# Editing a minibinder against a Bacillota HD/PDEase domain-containing protein

Target, an HD/PDEase domain-containing protein from Bacillota: MERINKILNNSKYKDYLNRNSFCEKDRVFCKHNLEHFLDVSRIAYIMVLEENMNVPKEIIYAIGLLHDIGRWVEYEGGEKHNKASYKMSLDILKECDFNKEEIEIILSGILNHRNSEAEGLDKIIYLADKKSRSCFLCNAEKLCKWSKEKKNLDIII

Starting binder: MYRKTKTSKSGIIYTLEYDPETEILKVEIDAKTPKYDFSETFELPQSQLKLFLINYDFDQLEDIDYDAAYEIKKSIFRILKGEPSWKKEFEEIN

Predicted starting complex, target first:
């Protein structure tokens, strides 16, 4: 997990987390913070293990940690957050000793994390993002437009 | 009064109507797809647009049509930036 700790200690990564937090200060729904990113990482890795997929742990955690770091760009009227996160992640991953093949896998997961038509690992990331929401204690549950079937009202992973 | 209406690839119809004299934006979102069936209308003073950007359930809309959700947010942000930004994207009506 050495390279994951390099991401967490990267000054650009910390700055982007703080920018997300500032933009979401008054958000009543699920926030895009480090706790969320770690939940996505852990859930995705559990799913990878249960599916017997041969994907390294650092690849999964890099996707989870980086997939929404560009949300603040969209809140400020910039490009789509998946594209912003893609660009920022490319820069950070080069500084954290990820090789070209690893970077391509990670960036695909980031780019497609909202794509319900994704396949393979990218689908696992999409699903993990959905499963990461703790709806059973959510203060905004009554305002949330997710159906009861979609909400995570029980712990299943 | 200025209007922008679009139908997305997934069949979402959204209409933004902005009155620069009152500074009120009307937002209509009609998501009638095989998986989703909802219709929503909002009347938003310009002072409420930033809160709308962070507190409307765009996560649901992104799951339906990521590009449509982005374009709605971008259009609202263009209203916040001022006349040169939004006026070229909206059609004058009346």
């Amino acid at each position: 997990m050495e390279r994951i700790n390099k991401i967490l200690n990267n000054s650009k990564y910390k700055d982007y987390l703080n920018r997300n937090s500032f933009c979401e200060k008054d958000r009543v729904f699920c926030k895009h913070n480090l706790e969320h990113f770690l939940d996505v990482s852990r859930i995705a890795y559990i799913m990878v293990l249960e599916e017997n997929m041969n994907v390294p742990k650092e690849i999964i955690y890099a996707i989870g940690l980086l997939h929404d770091i560009g949300r603040w760009v969209e809140y400020e009227g910039g490009e789509k957050h998946n594209k912003a996160s893609y660009k920022m992640s490319l820069d950070i991953l080069k500084e954290c000793d990820f090789n070209k093949e690893e970077i391509e896998i990670i960036l695909s997961g980031i780019l497609n994390h909202r794509n319900s038509e994704a396949e393979g690992l990218d689908k696992i990331i999409y699903l993990a993002d959905k499963k990461s929401r703790s709806c059973f204690l959510c203060n905004a549950e009554k305002l949330c437009k997710w159906s009861k079937e979609k909400k995570n009202l029980d712990i299943i992973i | 009064m200025y209007r922008k209406t679009k139908t997305s690839k997934s069949g979402i119809i959204y209409t933004l109507e902005y009155d620069p004299e009152t500074e009120i934006l009307k937002v209509e979102i009609d998501a009638k797809t095989p998986k989703y069936d909802f219709s929503e209308t909002f009347e938003l003073p310009q002072s409420q647009l930033k809160l709308f950007l962070i507190n409307y359930d765009f996560d649901q809309l992104e799951d339906i049509d990521y590009d449509a959700a982005y374009e709605i947010k971008k259009s609202i942000f263009r209203i916040l930036k001022g006349e040169p930004s939004w006026k070229k994207e909206f059609e004058e009506i009346n």

All structures here were predicted, and each effect on binding was computed from those models rather than measured.

## Helix 3 and the target's Lys80

Round 1 changed the binder's Tyr70 to Arg. The tyrosine, on helix 3, lay against the target's Glu74, Glu79 and Lys80 and hydrogen bonded to the backbone of Gly78. The edit was computed to be unfavorable and was dropped. No reliable binding pose emerged. Nearby glutamates might seem to invite arginine, but a flexible, charged chain probably replaced the flat ring poorly.

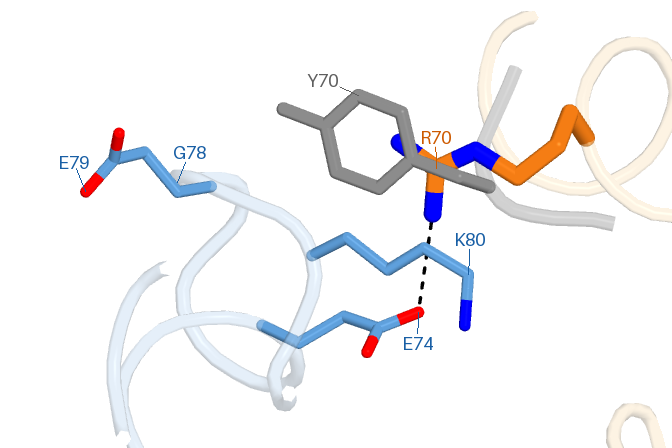
Binder Tyr70 to Arg beside target Glu74, Gly78, Glu79 and Lys80, with the old side chain gray, the new one orange and target residues blue. Each close-up shows one of several predicted models, with close polar atoms joined by dashes; the text goes by what most predictions agree on, which may be fewer bonds.

Round 2 tried Tyr70 to Phe, removing only the hydroxyl from that same binder ring. The result was computed to be neutral, so tyrosine stayed. Phenylalanine still rested on the target's Glu74, Glu79 and Lys80 without the bond to Gly78, suggesting that the ring mattered more than its hydroxyl.

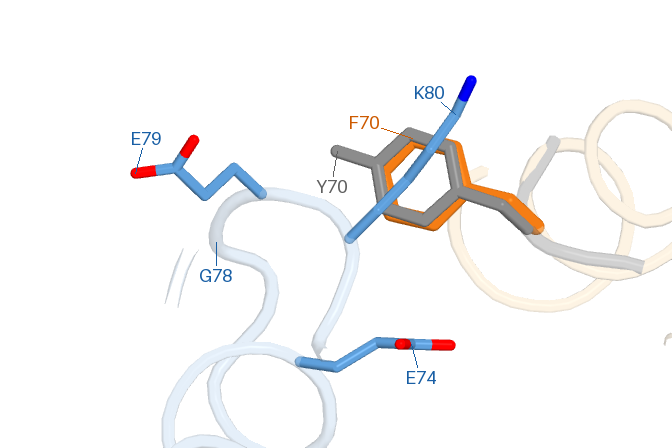
Binder Tyr70 to Phe with target Glu74, Gly78, Glu79 and Lys80.

In round 3 the edit was Asp67 to Phe, at a helix 3 residue that formed a salt bridge with the target's Lys80. It was computed to be strongly unfavorable and was discarded. The complex could not be modelled with confidence. Losing the charge pair probably hurt, and a bulky ring may also have fitted badly.

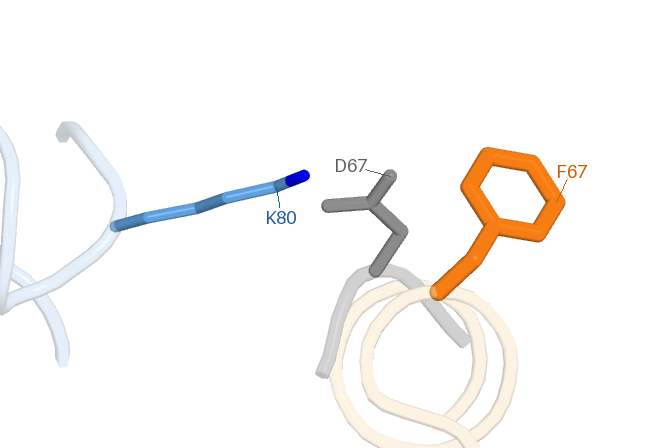
Binder Asp67 to Phe near target Lys80.

## Around the binder's helix 2

Round 4 combined Asp57 to Ser, in the binder loop before helix 2, with Lys74 to Glu on helix 3. The aspartate had touched the target's Lys145 and the lysine its Gly77, each hydrogen bonding to the backbone. Together the edits were computed to be neutral, and neither was kept. Neither new side chain held a steady target contact, so the old bonds appeared dispensable, although the binder's Tyr66 gained a possibly compensating bond to target Glu74.

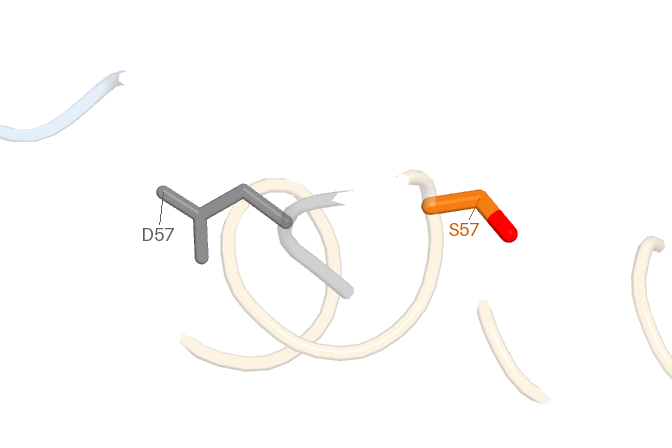
Binder Asp57 to Ser, with the old binder laid onto the new pose and no target residue close enough to draw.

Round 5 paired Glu40 to Val on strand 4 with Lys73 to Arg on helix 3. The binder's glutamate had a salt bridge to target Lys145, while its lysine paired with target Glu74 near the like-charged Arg71. The computed effect was negligible, leaving the running best unchanged. Valine lost touch with the target, and arginine preserved the Glu74 bridge. The bridge to Lys145 may have been worth little, or other shifts offset its loss.

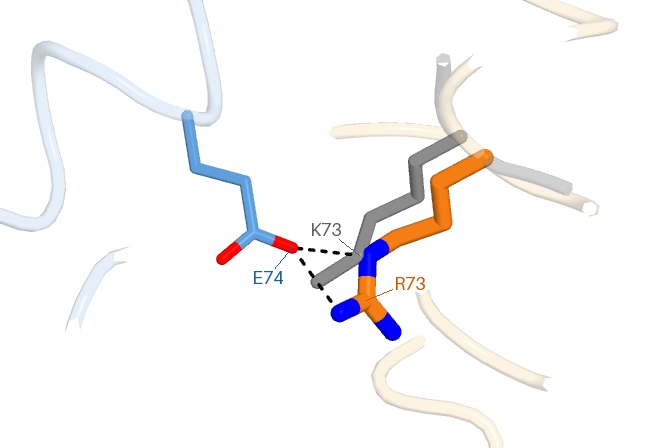
Binder Lys73 to Arg beside target Glu74.

Round 6 brought Asn55 to Phe on helix 1 and Asp63 to Glu on helix 2. The binder's asparagine had hydrogen bonded to the target backbone at Asp26 and Val28, and its aspartate had bridged to target Arg114, Lys130 and Lys150. This pair was computed to be very unfavorable and was set aside. With no trustworthy pose, the cause remained open: phenylalanine cannot make the amide's bonds, and glutamate may have been too long for the basic cluster.

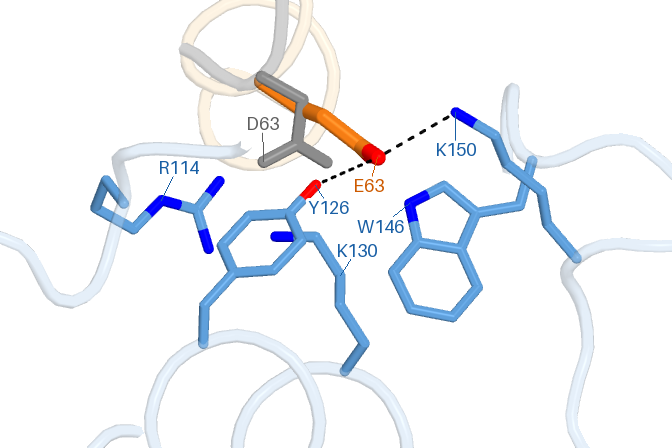
Binder Asp63 to Glu among target Arg114, Tyr126, Lys130, Trp146 and Lys150.

Round 7 introduced Asp57 to Glu and Tyr70 to Glu, at the binder positions contacting target Lys145 and the Glu74, Glu79 and Lys80 surface, respectively. The combination was computed to be unfavorable and was not retained. Again the pose was uncertain. Replacing a ring with an acid beside target glutamates was a plausible cause, though the edits were not separated.

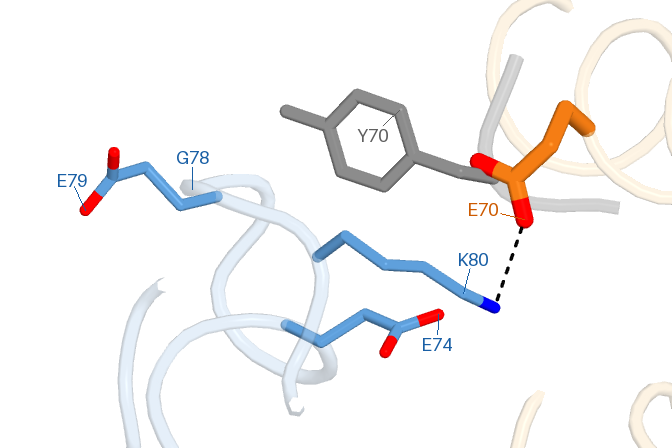
Binder Tyr70 to Glu with target Glu74, Gly78, Glu79 and Lys80.

Round 8 changed Gln60 to Leu on the binder's helix 2, where glutamine had leaned on target Lys145 and hydrogen bonded to its backbone. The edit was computed to be favorable, and this design became the running best. Leucine nestled against both Lys145 and Trp146 of the target. The binder's Phe38 also reached target Lys145, while its Asp59 and Asp63 gained bonds to target His32 and Tyr126. Covering the tryptophan and the lysine's hydrocarbon stem with a nonpolar side chain probably outweighed the lost hydrogen bond.

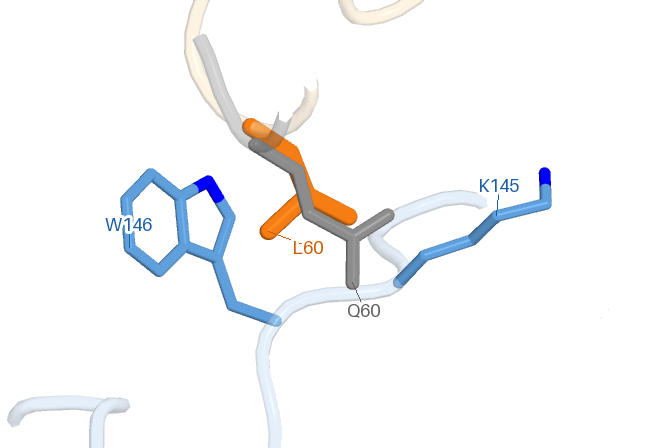
Binder Gln60 to Leu against target Lys145 and Trp146.

## Helix 3 and neighboring contacts

Round 9 tested Phe77 to Gln, farther along helix 3, where the binder's ring rested on target Glu76 and Gly77. This was computed to be neutral and was not carried forward. Glutamine still touched the target's Gly77 and bonded to the backbone of Tyr75, so a large ring seemed unnecessary here.

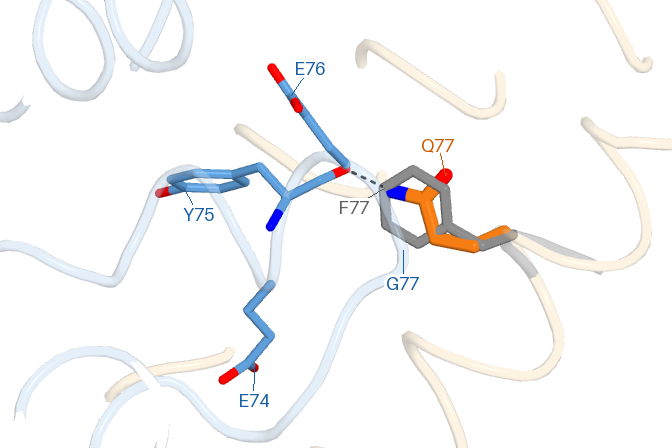
Binder Phe77 to Gln near target Glu74, Tyr75, Glu76 and Gly77.

Round 10 joined Asp57 to Ser with Tyr66 to Arg. In the running best, the binder's Asp57 touched target Phe29. Its Tyr66, on helix 3, sat against target Lys80, His81, Asn82 and Arg114, hydrogen bonding to His81 and Asn82. The outcome was computed to be unfavorable, and both edits were dropped. Serine made no lasting contact. Arginine kept the target's Asn82 and Arg114 and reached the Leu111 backbone, but lost Lys80 and His81. A positive charge probably suited this basic patch poorly, although the serine may have contributed.

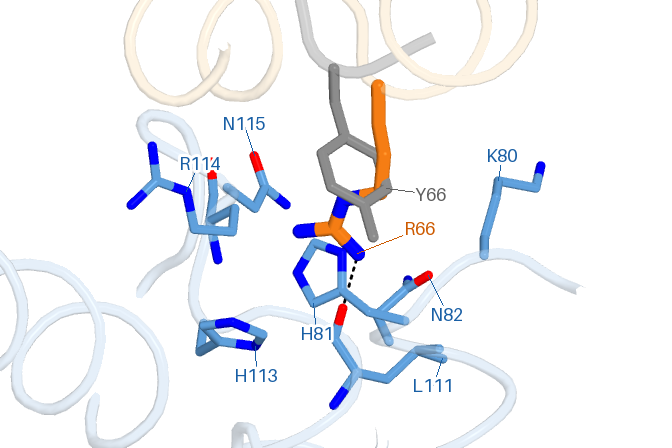
Binder Tyr66 to Arg with target Lys80, His81, Asn82, Leu111 and Arg114.

Round 11 made Asn55 to Leu together with Tyr70 to Phe. The binder's asparagine had touched target Arg27 and Val28 and bonded to the Asp26 and Val28 backbone, while its tyrosine held the contacts described in round 1. Computed to be unfavorable, the pair was rejected. Phenylalanine preserved the ring's packing, but leucine touched only target Arg27. Since Tyr70 to Phe alone had been neutral in the starting design, the lost backbone bonds were the likelier cause.

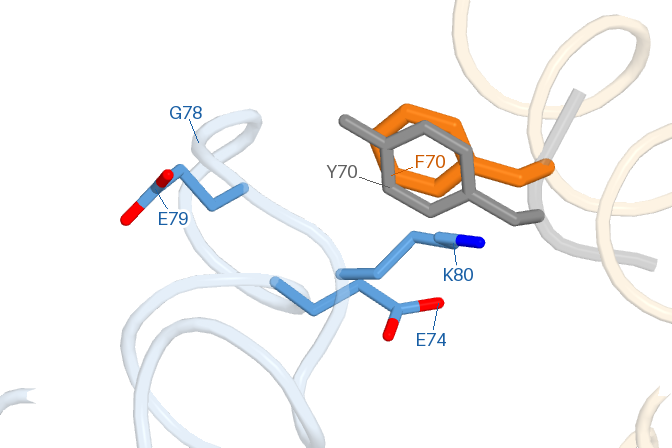
Binder Tyr70 to Phe alongside target Glu74, Gly78, Glu79 and Lys80.

Round 12 combined Leu53 to Met, at a helix 1 residue that only grazed target Tyr75, with Phe77 to Leu, at the binder ring over target Glu76 and Gly77. The computed difference was negligible, so the running best stood. Methionine likewise grazed Tyr75, and the new leucine just brushed target Glu74, Tyr75 and Gly77. Both positions looked peripheral enough to tolerate the swaps.

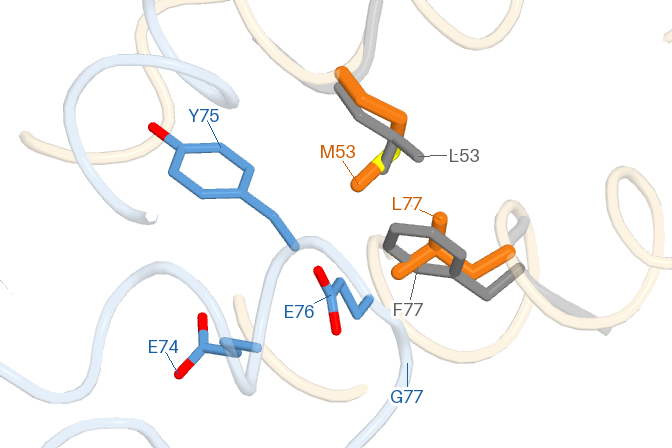
Binder Phe77 to Leu and Leu53 to Met near target Glu74, Tyr75, Glu76 and Gly77.

Round 13 tried Glu62 to Asp on helix 2 with Tyr70 to His. The binder's glutamate had bridged to target Arg71 and Arg114 close to the like-charged Glu74, and its tyrosine had covered target Glu74, Glu79 and Lys80. These edits were computed to be neutral and were not adopted. Histidine maintained that packing and hydrogen bonded to Glu74, again suggesting that a ring sufficed. The shorter aspartate hardly reached the arginines, and the contacts did not explain why this cost so little.

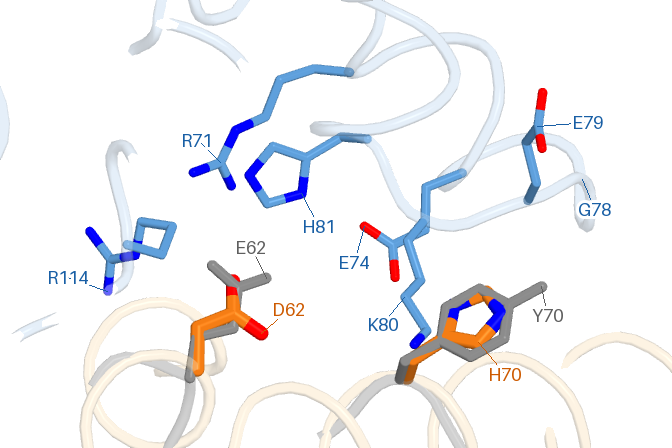
Binder Tyr70 to His and Glu62 to Asp with target Arg71, Glu74, Glu79, Lys80 and Arg114.

Round 14 paired Asn55 to Glu with Tyr66 to Ser. The binder's asparagine had held the target's Asp26 to Val28 loop, and its tyrosine had spanned target Lys80, His81, Asn82 and Arg114. The design was computed to be unfavorable and went no further. Glutamate still bonded to that loop's backbone, now at Arg27 and Val28, whereas serine offered only a hydrogen bond to target Lys80. Losing the ring's broad contact was a likely cause, though it was not isolated.

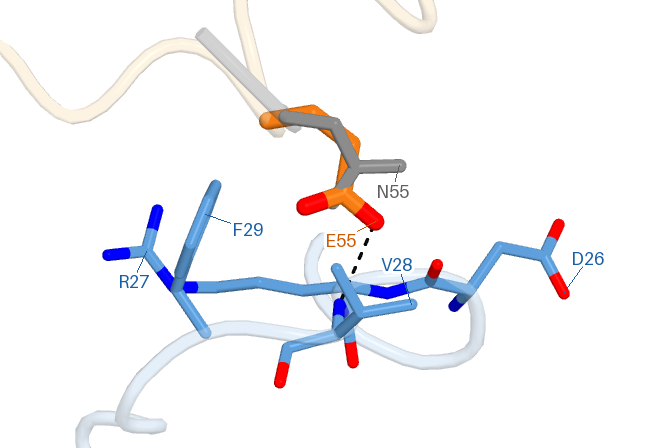
Binder Asn55 to Glu beside target Asp26, Arg27, Val28 and Phe29.

## Helix 2 and the target's basic residues

In round 15 the binder received Lys35 to Asn and Glu62 to Phe. The loop lysine had sat near the like-charged target Lys150, and the glutamate had paired with target Arg71 and Arg114. The effect was computed to be strongly unfavorable, and both edits were discarded. Asparagine had no stable contact, while phenylalanine lay against target Glu74 and His81 instead. Aspartate had been tolerated at position 62 with little bridging, so lost negative charge or added bulk seemed likelier culprits than the bridges alone. The asparagine's share was unknown.

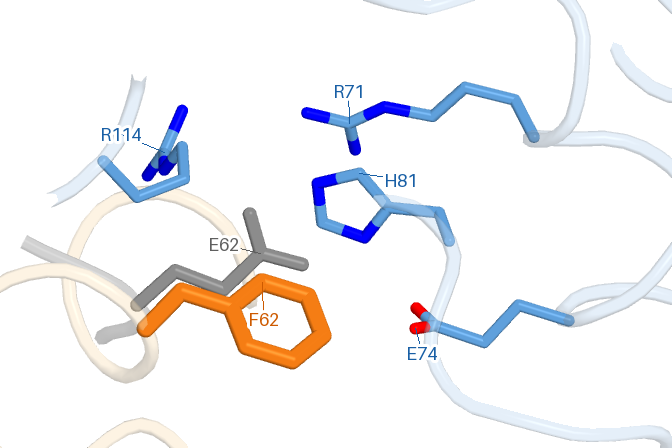
Binder Glu62 to Phe among target Arg71, Glu74, His81 and Arg114.

Round 16 changed the binder's Leu60 to Glu, replacing the side chain that covered target Lys145 and Trp146. This was computed to be unfavorable, so leucine remained. Glutamate made only glancing contact with target Lys150, and the binder's Phe38 lost target Lys145. Despite the lysines nearby, this spot appeared to prefer nonpolar packing to an opposite charge.

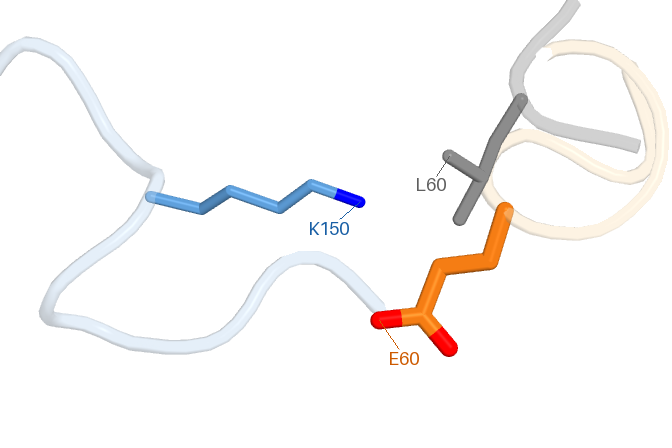
Binder Leu60 to Glu near target Lys150, with the old binder laid onto the new pose.

## Helices 3 and 1 near the target's Tyr75

Round 17 combined Tyr66 to Phe with Phe77 to Val. The binder's tyrosine had both packed and hydrogen bonded at the target's Lys80 to Asn82 stretch, and its phenylalanine had touched target Glu76 and Gly77. The pair was computed to be favorable and entered the running best. Phe66 retained the packing on target Lys80, His81, Asn82 and Arg114 without the hydrogen bonds. Val77 touched target Gly77, and the binder's Lys81 newly bonded to the backbone of target Glu76. The smaller valine may have let that end of the helix settle closer, but neither edit was tested alone.

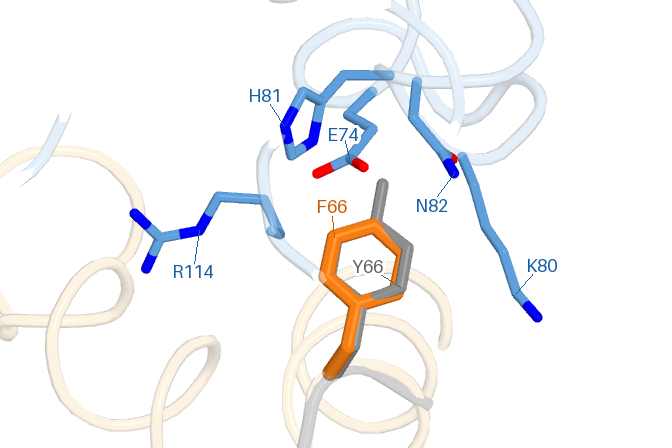
Binder Tyr66 to Phe with target Glu74, Lys80, His81, Asn82 and Arg114.

Round 18 made Ile54 to Val on helix 1 and Glu83 to Asp in a binder loop. The isoleucine had touched target Asp26 and Tyr75, with its backbone bonded to target Arg27, while the glutamate had no consistent target contact. These edits were computed to be favorable, and both were kept. Valine preserved the backbone bond and now lay against Arg27 itself, and aspartate made no steady contact either. The contacts offered no clear explanation for the gain, or for which edit supplied it.

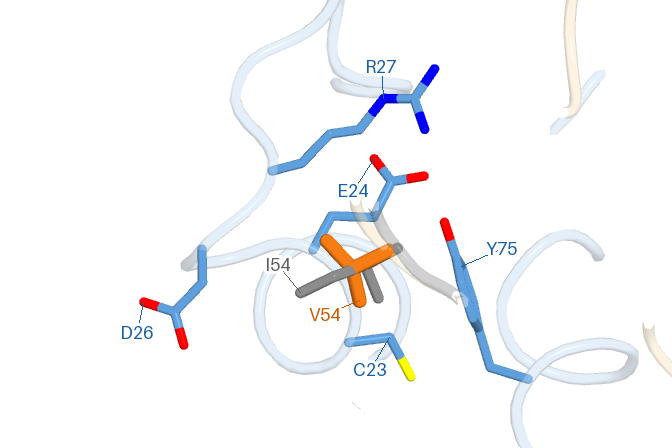
Binder Ile54 to Val near target Cys23, Glu24, Asp26, Arg27 and Tyr75.

## The whole interface

The best design overall carried Ile54 to Val, Gln60 to Leu, Tyr66 to Phe, Phe77 to Val and Glu83 to Asp. It was computed to be far more favorable than the start, with a confidently predicted interface.

Final binder: MYRKTKTSKSGIIYTLEYDPETEILKVEIDAKTPKYDFSETFELPQSQLKLFLVNYDFDLLEDIDFDAAYEIKKSIVRILKGDPSWKKEFEEIN

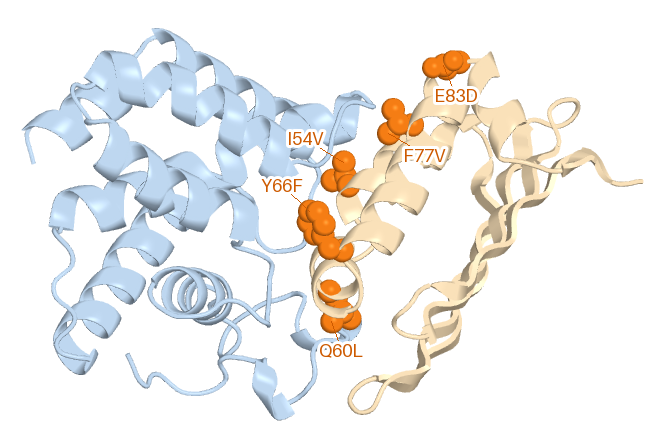
The whole final complex, with the target pale blue, the binder pale orange and the side chains that differ from the start as orange spheres.

The predictions favored an acidic binder face against the target's basic residues. Binder Asp59 paired with target Arg27 and Arg71, Glu62 with Arg71 and Arg114, Asp63 with Lys130 and Lys150, and Asp67 with Lys80. Asp59 was never edited, so its role rested on contacts alone.

Among those charges, the models favored nonpolar leucine at binder position 60, over target Lys145 and Trp146, and rings at binder positions 66 and 70, on either side of target Lys80, where hydroxyls appeared optional. Asparagine suited binder position 55, bonding to the target's Asp26 and Val28 backbone. Valines at binder positions 54 and 77 belonged to favorable pairs, and position 77 tolerated varied side chains.

The clearest things to avoid, according to the predictions, were phenylalanine at binder position 67, glutamate at 60 and arginine at 70. Paired edits also cautioned against hydrophobic side chains at 55, phenylalanine at 62, a longer acid at 63 and giving up the ring at 66.